The site on this 2,3-bisphosphoglycerate-dependent phosphoglycerate mutase from Micrococcales posed a problem of mixed chemistry. Its loops and helices placed hydrophobic side chains beside charged groups and exposed backbone, so a binder had to cover the former without leaving the latter short of polar partners. Every structure described here, and every gain, loss or tie, was estimated by computation rather than measured.

Target sequence: MGTLVLLRHGESVGNARAMFTGVLDVDLTAVGESACEEAGARLRGTGWTPDVIITSELWRGRRTAELVRRALEVDVPVERTWRLNERNYGALSGHLKAEVAQRHGIESFLHWRRSYEGRPPPLDEATLRTWRSLSPFDRLPPEALTATESLADVVERLRPWTSGLTARLRTGRHVLVAAHGNTLRALAAILDDLTPDELRALNLPNARPLLYELDDDARPVRRGGRYLDPDLAHAEARAIALEGGT

Starting 64-residue minibinder: MERPKVEVFNENGKKVARSRDLFLNAKNDKPVYAFYNVDTKKMVYLPIKDGKIAKTPGFEVRDV

Here is the predicted structure of the unmutated complex.
Amino acid sequence: MGTLVLLRHGESVGNARAMFTGVLDVDLTAVGESACEEAGARLRGTGWTPDVIITSELWRGRRTAELVRRALEVDVPVERTWRLNERNYGALSGHLKAEVAQRHGIESFLHWRRSYEGRPPPLDEATLRTWRSLSPFDRLPPEALTATESLADVVERLRPWTSGLTARLRTGRHVLVAAHGNTLRALAAILDDLTPDELRALNLPNARPLLYELDDDARPVRRGGRYLDPDLAHAEARAIALEGGT
Amino acid sequence: MERPKVEVFNENGKKVARSRDLFLNAKNDKPVYAFYNVDTKKMVYLPIKDGKIAKTPGFEVRDV
């Protein structure tokens, strides 16, 4: 079995502003770009190289993949799939987290942000139609952009893609997945067979490589994988948890 | 889609957004570019006309 590395994109403009981002196509910050370059350099320093890099259709995922590929000094394909796009926050998209919490109250805020089945208020039809007409969605099937998503919805849209991922790993290929906080939590839930409570507690720091080795049954040899830099990654995950989670 | 290569200035000539701070959104059923103005603590919406950021009261958009 090949090795799988999961990598959350570097800090984005949305992260820096504590904004619900989702499918809004925001850029990385300069700090986020530097962190991506360092992540690639650290992976290269271990001697690990991917045979393929897979990312989302969103710019911050694609930019992360490109920066890491450059730092790894590899000439491997970068594949894109909408199934790796971030969780869609519906009508919360583009609003500050503090503003949403103040306006709707802490109970609704936590329900939408952290619960497994909670769906943010949906985009209205006109907004959804407008977003579907914009890049990258103008070239994707309609199901790539719905009015809102729970974390459960993200898990379900990943399942069909995950079979292809494990099939590649069975051929001995090494794979780097550069994607988003909630999407990678959902992928980890599939790989590790996480309960909803375990998934709710999972936080993934930006730009910290998380390594998975799979056994012959396509199960993680180590449940939860292992970080390349575990002390840094765990400290950063704790900081994310104290801020209310991913 | 490529981000617009622009800088946005307020009425006092202070730069309030760079290209990377802008992102596509929708307002009033039309596409806009948006950014968070840290000085006013408010989102700013820049209308799009003919594929370009339209003139917006209170802001000057300069190509870079």
């Amino acid at each position: 079995m090949g090795t799988l590395v999961l990598l959350r994109h570097g800090e984005s403009v949305g992260n820096a502003r504590a904004m619900f981002t989702g499918v809004l196509d925001v850029d990385l910050t300069a700090v986020g770009e530097s962190a991506c370059e360092e992540a690639g350099a650290r992976l290269r320093g271990t001697g690990w190289t991917p045979d393929v890099i897979i990312t989302s259709e969103l710019w911050r995922g694609r930019r992360t993949a490109e920066l890491v590929r450059r730092a790894l000094e590899v000439d491997v394909p970068v594949e894109r799939t909408w199934r790796l796009n971030e969780r869609n926050y519906g009508a919360l998209s583009g609003h500050l987290k503090a503003e949403v919490a103040q306006r709707h109250g802490i109970e609704s805020f936590l329900h939408w942000r952290r619960s497994y089945e909670g769906r943010p208020p949906p985009l209205d039809e006109a907004t959804l139609r407008t977003w579907r007409s914009l890049s990258p969605f103008d070239r994707l099937p309609p199901e790539a952009l719905t009015a809102t998503e729970s974390l459960a919805d993200v898990v379900e849209r990943l399942r069909p893609w995950t079979s292809g991922l494990t099939a590649r790993l069975r051929t001995g290929r090494h794979v780097l997945v550069a994607a988003h906080g909630n999407t990678l939590r959902a992928l980890a839930a599939i790989l590790d067979d996480l309960t909803p409570d375990e998934l709710r507690a999972l936080n993934l720091p930006n730009a910290r490589p998380l390594l998975y080795e799979l056994d012959d049954d396509a199960r993680p040899v180590r449940r939860g994988g292992r970080y390349l830099d575990p002390d840094l990654a765990h400290a950063e995950a704790r900081a994310i948890a104290l801020e209310g989670g991913t | 889609m490529e981000r617009p290569k622009v800088e946005v200035f307020n009425e006092n000539g202070k730069k309030v957004a760079r290209s990377r701070d802008l992102f596509l959104n929708a307002k009033n059923d039309k596409p806009v570019y948006a950014f968070y103005n840290v000085d006013t603590k408010k989102m700013v919406y820049l209308p799009i006309k003919d594929g370009k950021i339209a003139k917006t009261p209170g802001f000057e958009v300069r190509d870079v």

In the starting model, the binder's Arg3 and Arg20 formed salt bridges to target Asp27 and Glu33. Along the binder's third strand, Phe23 lay against target Met19, Leu24 and Val26, Asn25 hydrogen-bonded to Trp131, and Ala26 met Thr130. Each round mutated the best design so far, the parent sequence, and was judged against it.

The first round, R3E/F23W, made predicted affinity fall steeply. The binder could no longer be placed reliably. Its Arg3 had paired with target Asp27 and hydrogen-bonded to the backbone of Asp25 and Val26, where glutamate would bring an opposing acid, while tryptophan needed more room than Phe23. Either mutation could have been responsible.

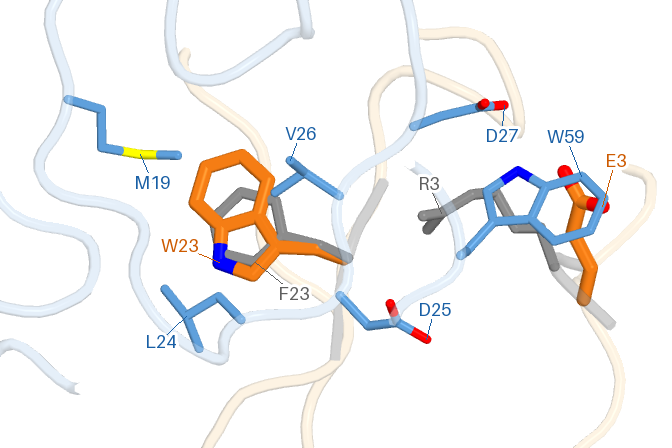
R3E/F23W laid onto the parent's pose near target Met19, Leu24, Val26 and Asp27, with old side chains gray, new ones orange and target residues blue. Only one of the repeated predictions is pictured each time, with dashes for its possible hydrogen bonds; the discussion ignores those that don't recur across predictions.

F23D was expected to hurt badly. It too left the binding mode uncertain. A short carboxylate had replaced the ring covering target Met19, Leu24 and Val26, probably sacrificing hydrophobic burial and adding a charge that was costly to strip of water.

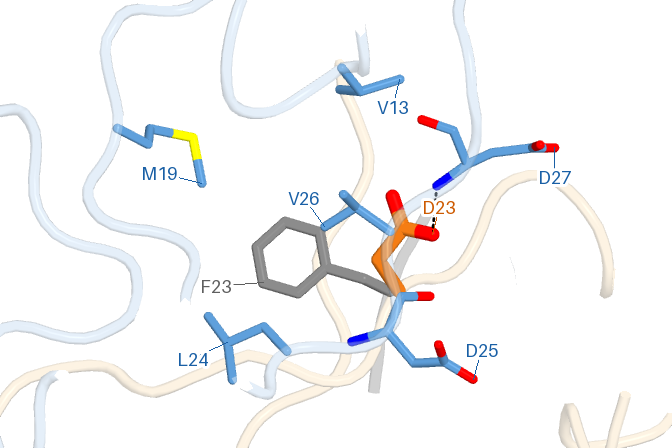
F23D beside target Met19, Leu24 and Val26.

F23K gave a much poorer predicted binder. No dependable complex emerged here either. Since both charges fared badly, the likely problem was charge of any sign on this nonpolar patch.

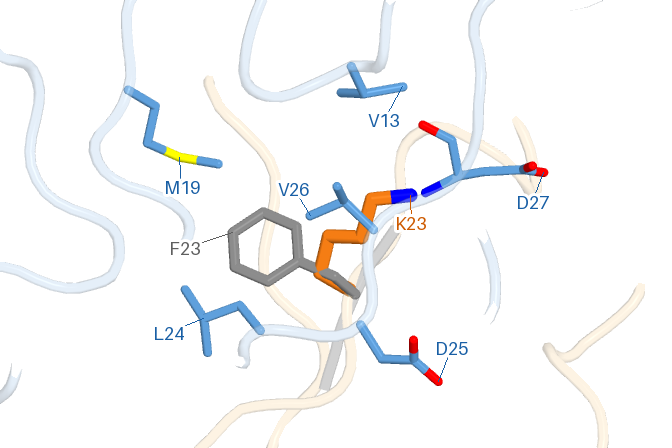
F23K superimposed on the parent's pose, with target Met19, Leu24 and Val26.

With L24Q, predicted affinity rose. The binder's Leu24 had only grazed target Leu24 and Leu134, whereas glutamine settled against Leu134. Elsewhere, binder Met1, Asn25 and Met43 gained contacts with target Asp25, Leu24 and Met19, respectively, and Val38 left Arg17. Glutamine may have suited a partly exposed position, or the benefit may have come from this wider adjustment. The mutant became the parent sequence.

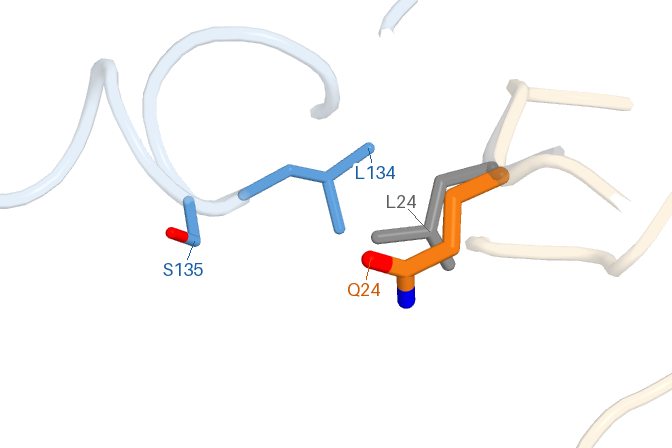
L24Q next to target Leu134 and Ser135.

A26Q was predicted to impair binding severely. Where alanine had rested on target Thr130, glutamine reached the backbone of Gly90, Ala91 and Ser93. The binder shifted, and its Arg3 lost the salt bridge to target Asp27. The longer side chain apparently won new hydrogen bonds at the expense of the existing fit.

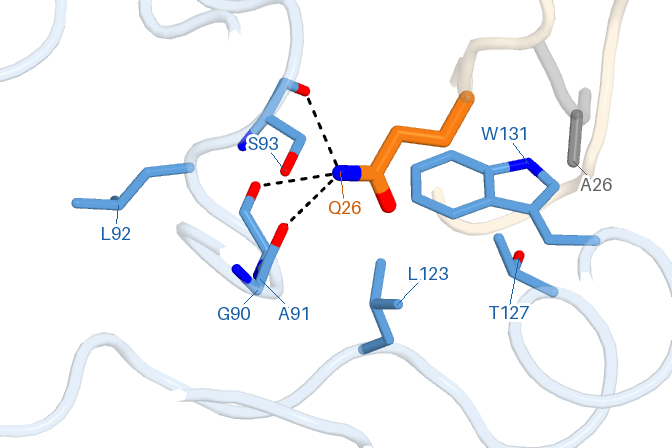
A26Q among target Gly90, Ala91, Ser93 and Thr127.

A26L also sent predicted affinity sharply down. The model found no convincing placement for the binder. With polar and nonpolar replacements both disfavored, the space beside target Thr130 seemed limited to a small side chain.

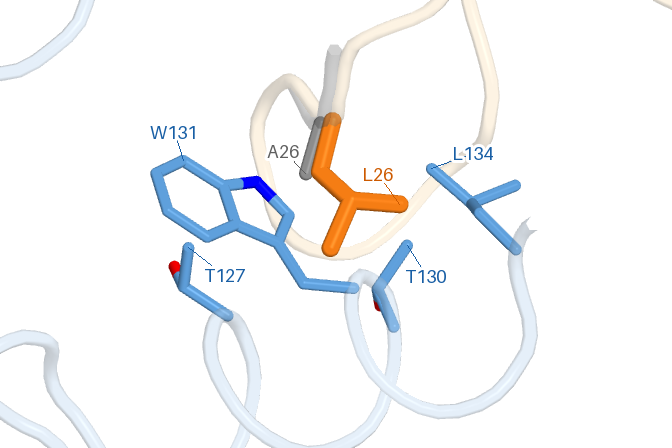
L26 of the A26L variant, overlaid on the parent's pose near target Thr127, Thr130 and Trp131.

M1I left predicted binding essentially unchanged. Isoleucine kept methionine's contacts with target Asp25 and Trp59 but not Val26, and binder Arg20 lost a hydrogen bond to the Thr29 backbone. The terminus seemed to accept either hydrophobic residue, and the parent sequence was retained.

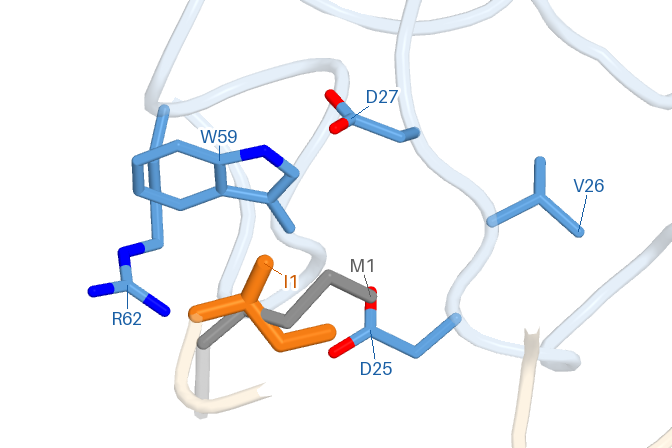
M1I with target Asp25, Val26 and Trp59.

F23H/Y36Q was expected to hurt a great deal. Its position on the target was unresolved. Histidine put a smaller, polar ring at the Phe23 patch, while glutamine removed the aromatic face that binder Tyr36 had presented to target Arg17 and Leu96. Both plausibly weakened packing, but their shares could not be separated.

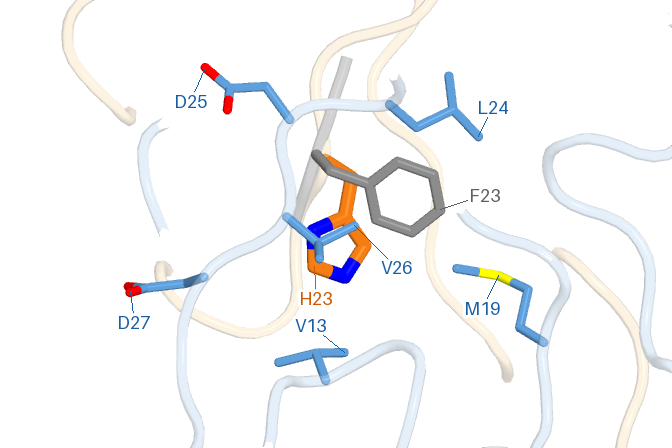
F23H, from the double mutant, laid onto the parent's pose by target Met19, Leu24 and Val26.

Q24V/M43Q produced a far poorer predicted binder. Valine still touched target Leu134, so that contact alone was not enough. At binder position 43, methionine's contact with target Met19 gave way to a glutamine hydrogen bond to the Gly94 backbone. Binder Arg20, Asn25 and Pro31 also lost interactions, suggesting a broader loosening that could not be assigned to either mutation.

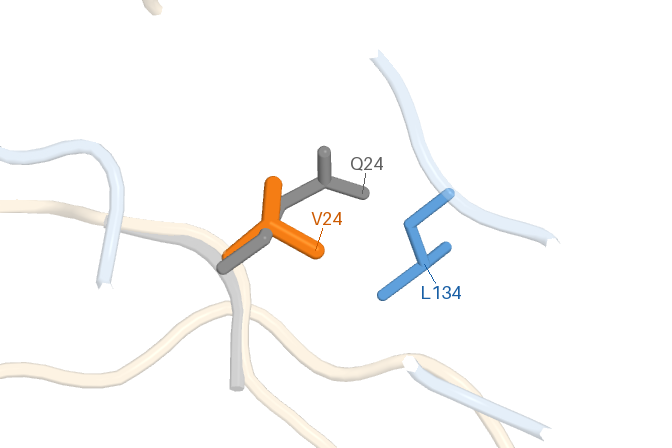
Q24V beside target Leu134.

Predicted affinity dropped heavily with N25I/Y36I. Ile25 stayed against target Leu24 but could not make asparagine's hydrogen bond to Trp131. Ile36 kept tyrosine's partners, Arg17 and Leu96, and added Met19, while binder Met43 moved from Met19 to Gly94 and Arg20 lost its bond to the Leu28 backbone. The missing Trp131 bond was a plausible cause, though the lost aromatic ring could also have mattered.

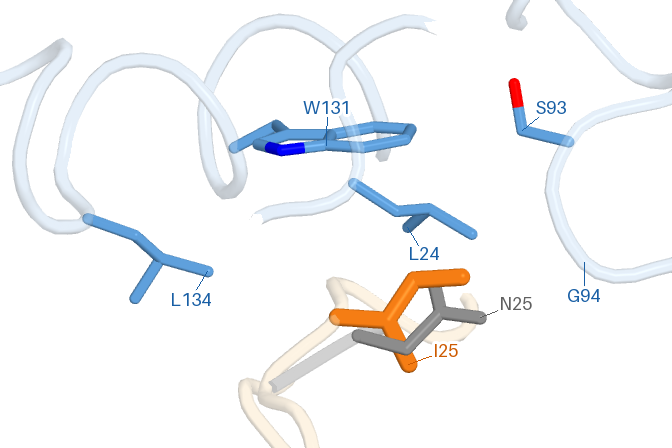
N25I near target Leu24, Gly94 and Trp131.

A26L/Y36W was predicted to impair binding greatly. The complex was too uncertain for contacts to be read. Because A26L had done likewise alone, the round said little about whether tryptophan could replace tyrosine against target Arg17 and Leu96.

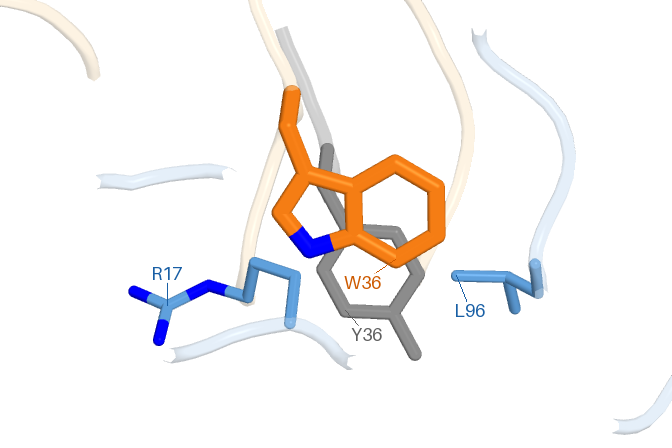
Y36W with target Arg17 and Leu96.

N25K/K41H likewise lowered predicted affinity by a wide margin. No trustworthy binding geometry remained. Lysine, long and cationic, was an unlikely substitute for asparagine's bond to target Trp131. Binder Lys41 had merely brushed Leu96, which made position 25 the stronger suspect without proving it.

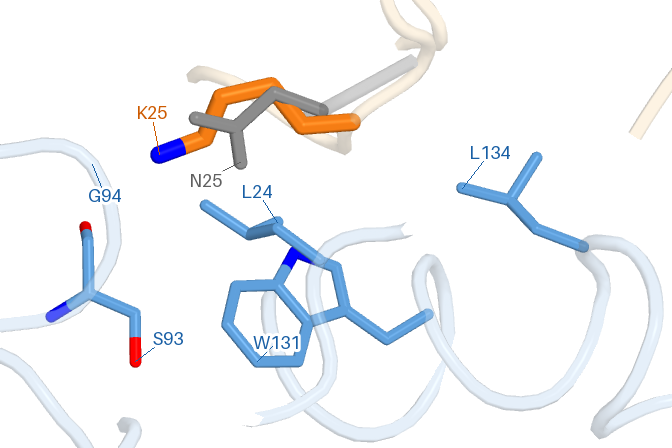
N25K set onto the parent's pose, with target Leu24, Gly94 and Trp131.

N25T/D29G was predicted to improve binding. Threonine preserved the hydrogen bond to target Trp131, although it gave up the Leu24 contact. Glycine kept the backbone hydrogen bond to Thr130, lost the Ala126 contact and removed an acid that had sat close to target Asp124. Binder Ala26 now also met Thr127, while Met43 left Met19. Relief of charge repulsion and a compact polar residue at 25 were both reasonable explanations, and neither was tested alone. Both mutations joined L24Q in the parent sequence.

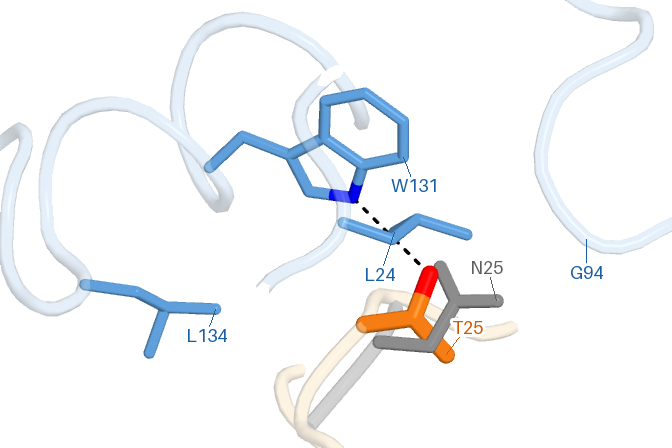
N25T alongside target Leu24, Trp131 and Leu134.

P57E made no appreciable difference to predicted affinity. Neither proline nor glutamate in this binder loop touched the target consistently, which probably explained the tie, even though binder Met43 regained target Met19. The mutation was not kept.

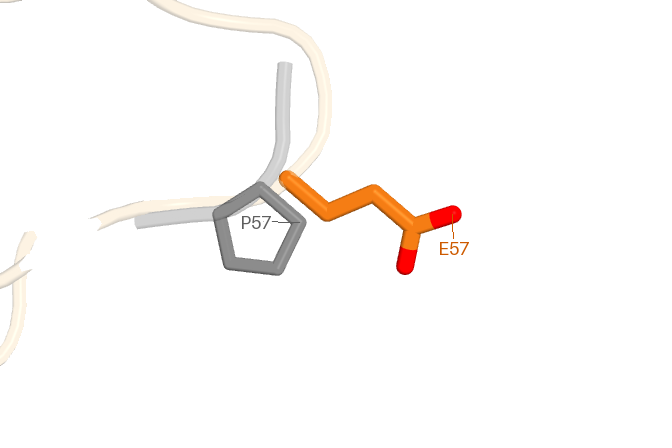
P57E, with no target residue near enough to be drawn.

F23L yielded a markedly poorer predicted binder. Leucine held on to target Met19 and Val26 but missed Leu24. Binder Arg3 and Arg20 each lost a hydrogen bond to the target backbone, and Ala26 lost Thr127, although Met43 picked up Met19 and Leu96. Hydrophobicity alone seemed insufficient: the broad, flat phenyl ring probably spanned the patch and steadied the neighboring contacts.

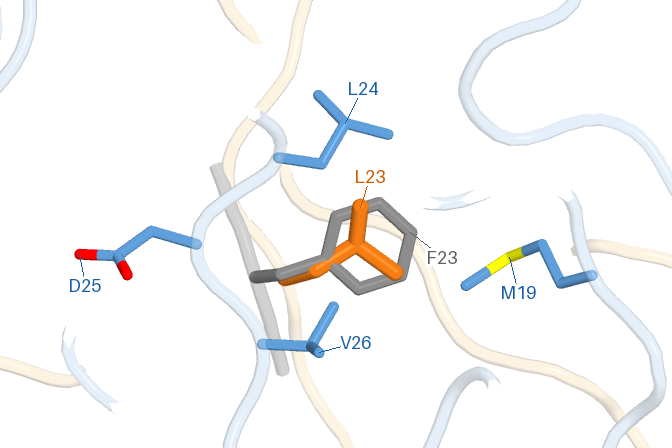
F23L against target Met19, Leu24 and Val26.

Q24P/K27Y was about neutral for predicted binding. Proline touched target Asp25 instead of Leu134, and neither lysine nor tyrosine at binder position 27 made a lasting contact. Binder Arg3 gained target Trp59 as Met1 lost it, and Arg3 packed less closely with Asp27. The tie suggested that position 24 did not have to reach Leu134, leaving the earlier gain from glutamine only partly explained. The parent sequence stood.

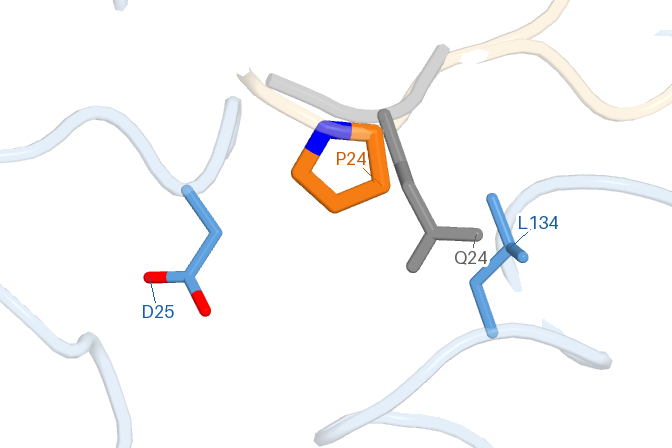
Q24P near target Asp25 and Leu134.

The best design overall was L24Q/N25T/D29G, a far better predicted binder than the starting design, with a confidently modelled interface.

Final sequence: MERPKVEVFNENGKKVARSRDLFQTAKNGKPVYAFYNVDTKKMVYLPIKDGKIAKTPGFEVRDV

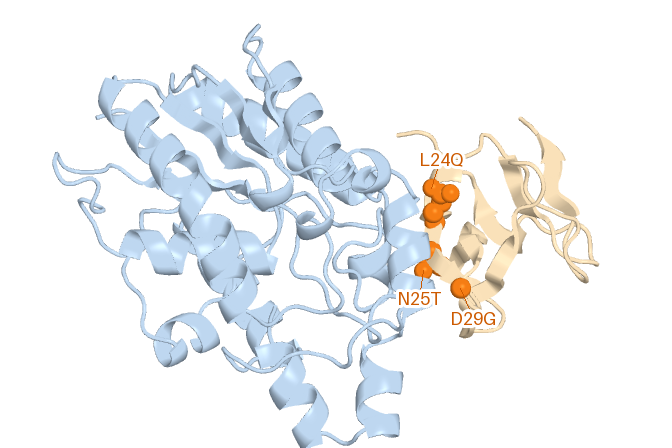
The whole final complex, with the target pale blue, the binder pale orange and side chains that differ from the start as orange spheres.

For this target, the predictions favored a closely fitted binder strand flanked by polar anchors. The clearest preferences were phenylalanine at binder position 23, across target Met19, Leu24 and Val26, and alanine at 26, against Thr127 and Thr130. Charge or a smaller aliphatic residue at 23, and added bulk at 26, were the changes to avoid.

Evidence from paired mutations pointed to a small polar residue at binder position 25 that could bond to target Trp131, and to glycine rather than an acid at 29, near Asp124. Glutamine was preferred to leucine at 24, while positions 1 and 57 tolerated the substitutions tried. The favored designs also kept Arg3 paired with target Asp27, Arg20 with Glu33 and the Leu28 and Thr29 backbone, and Tyr36 against Arg17 and Leu96, although none of those three binder residues was mutated alone. New contacts that displaced this arrangement were not predicted to repay its loss.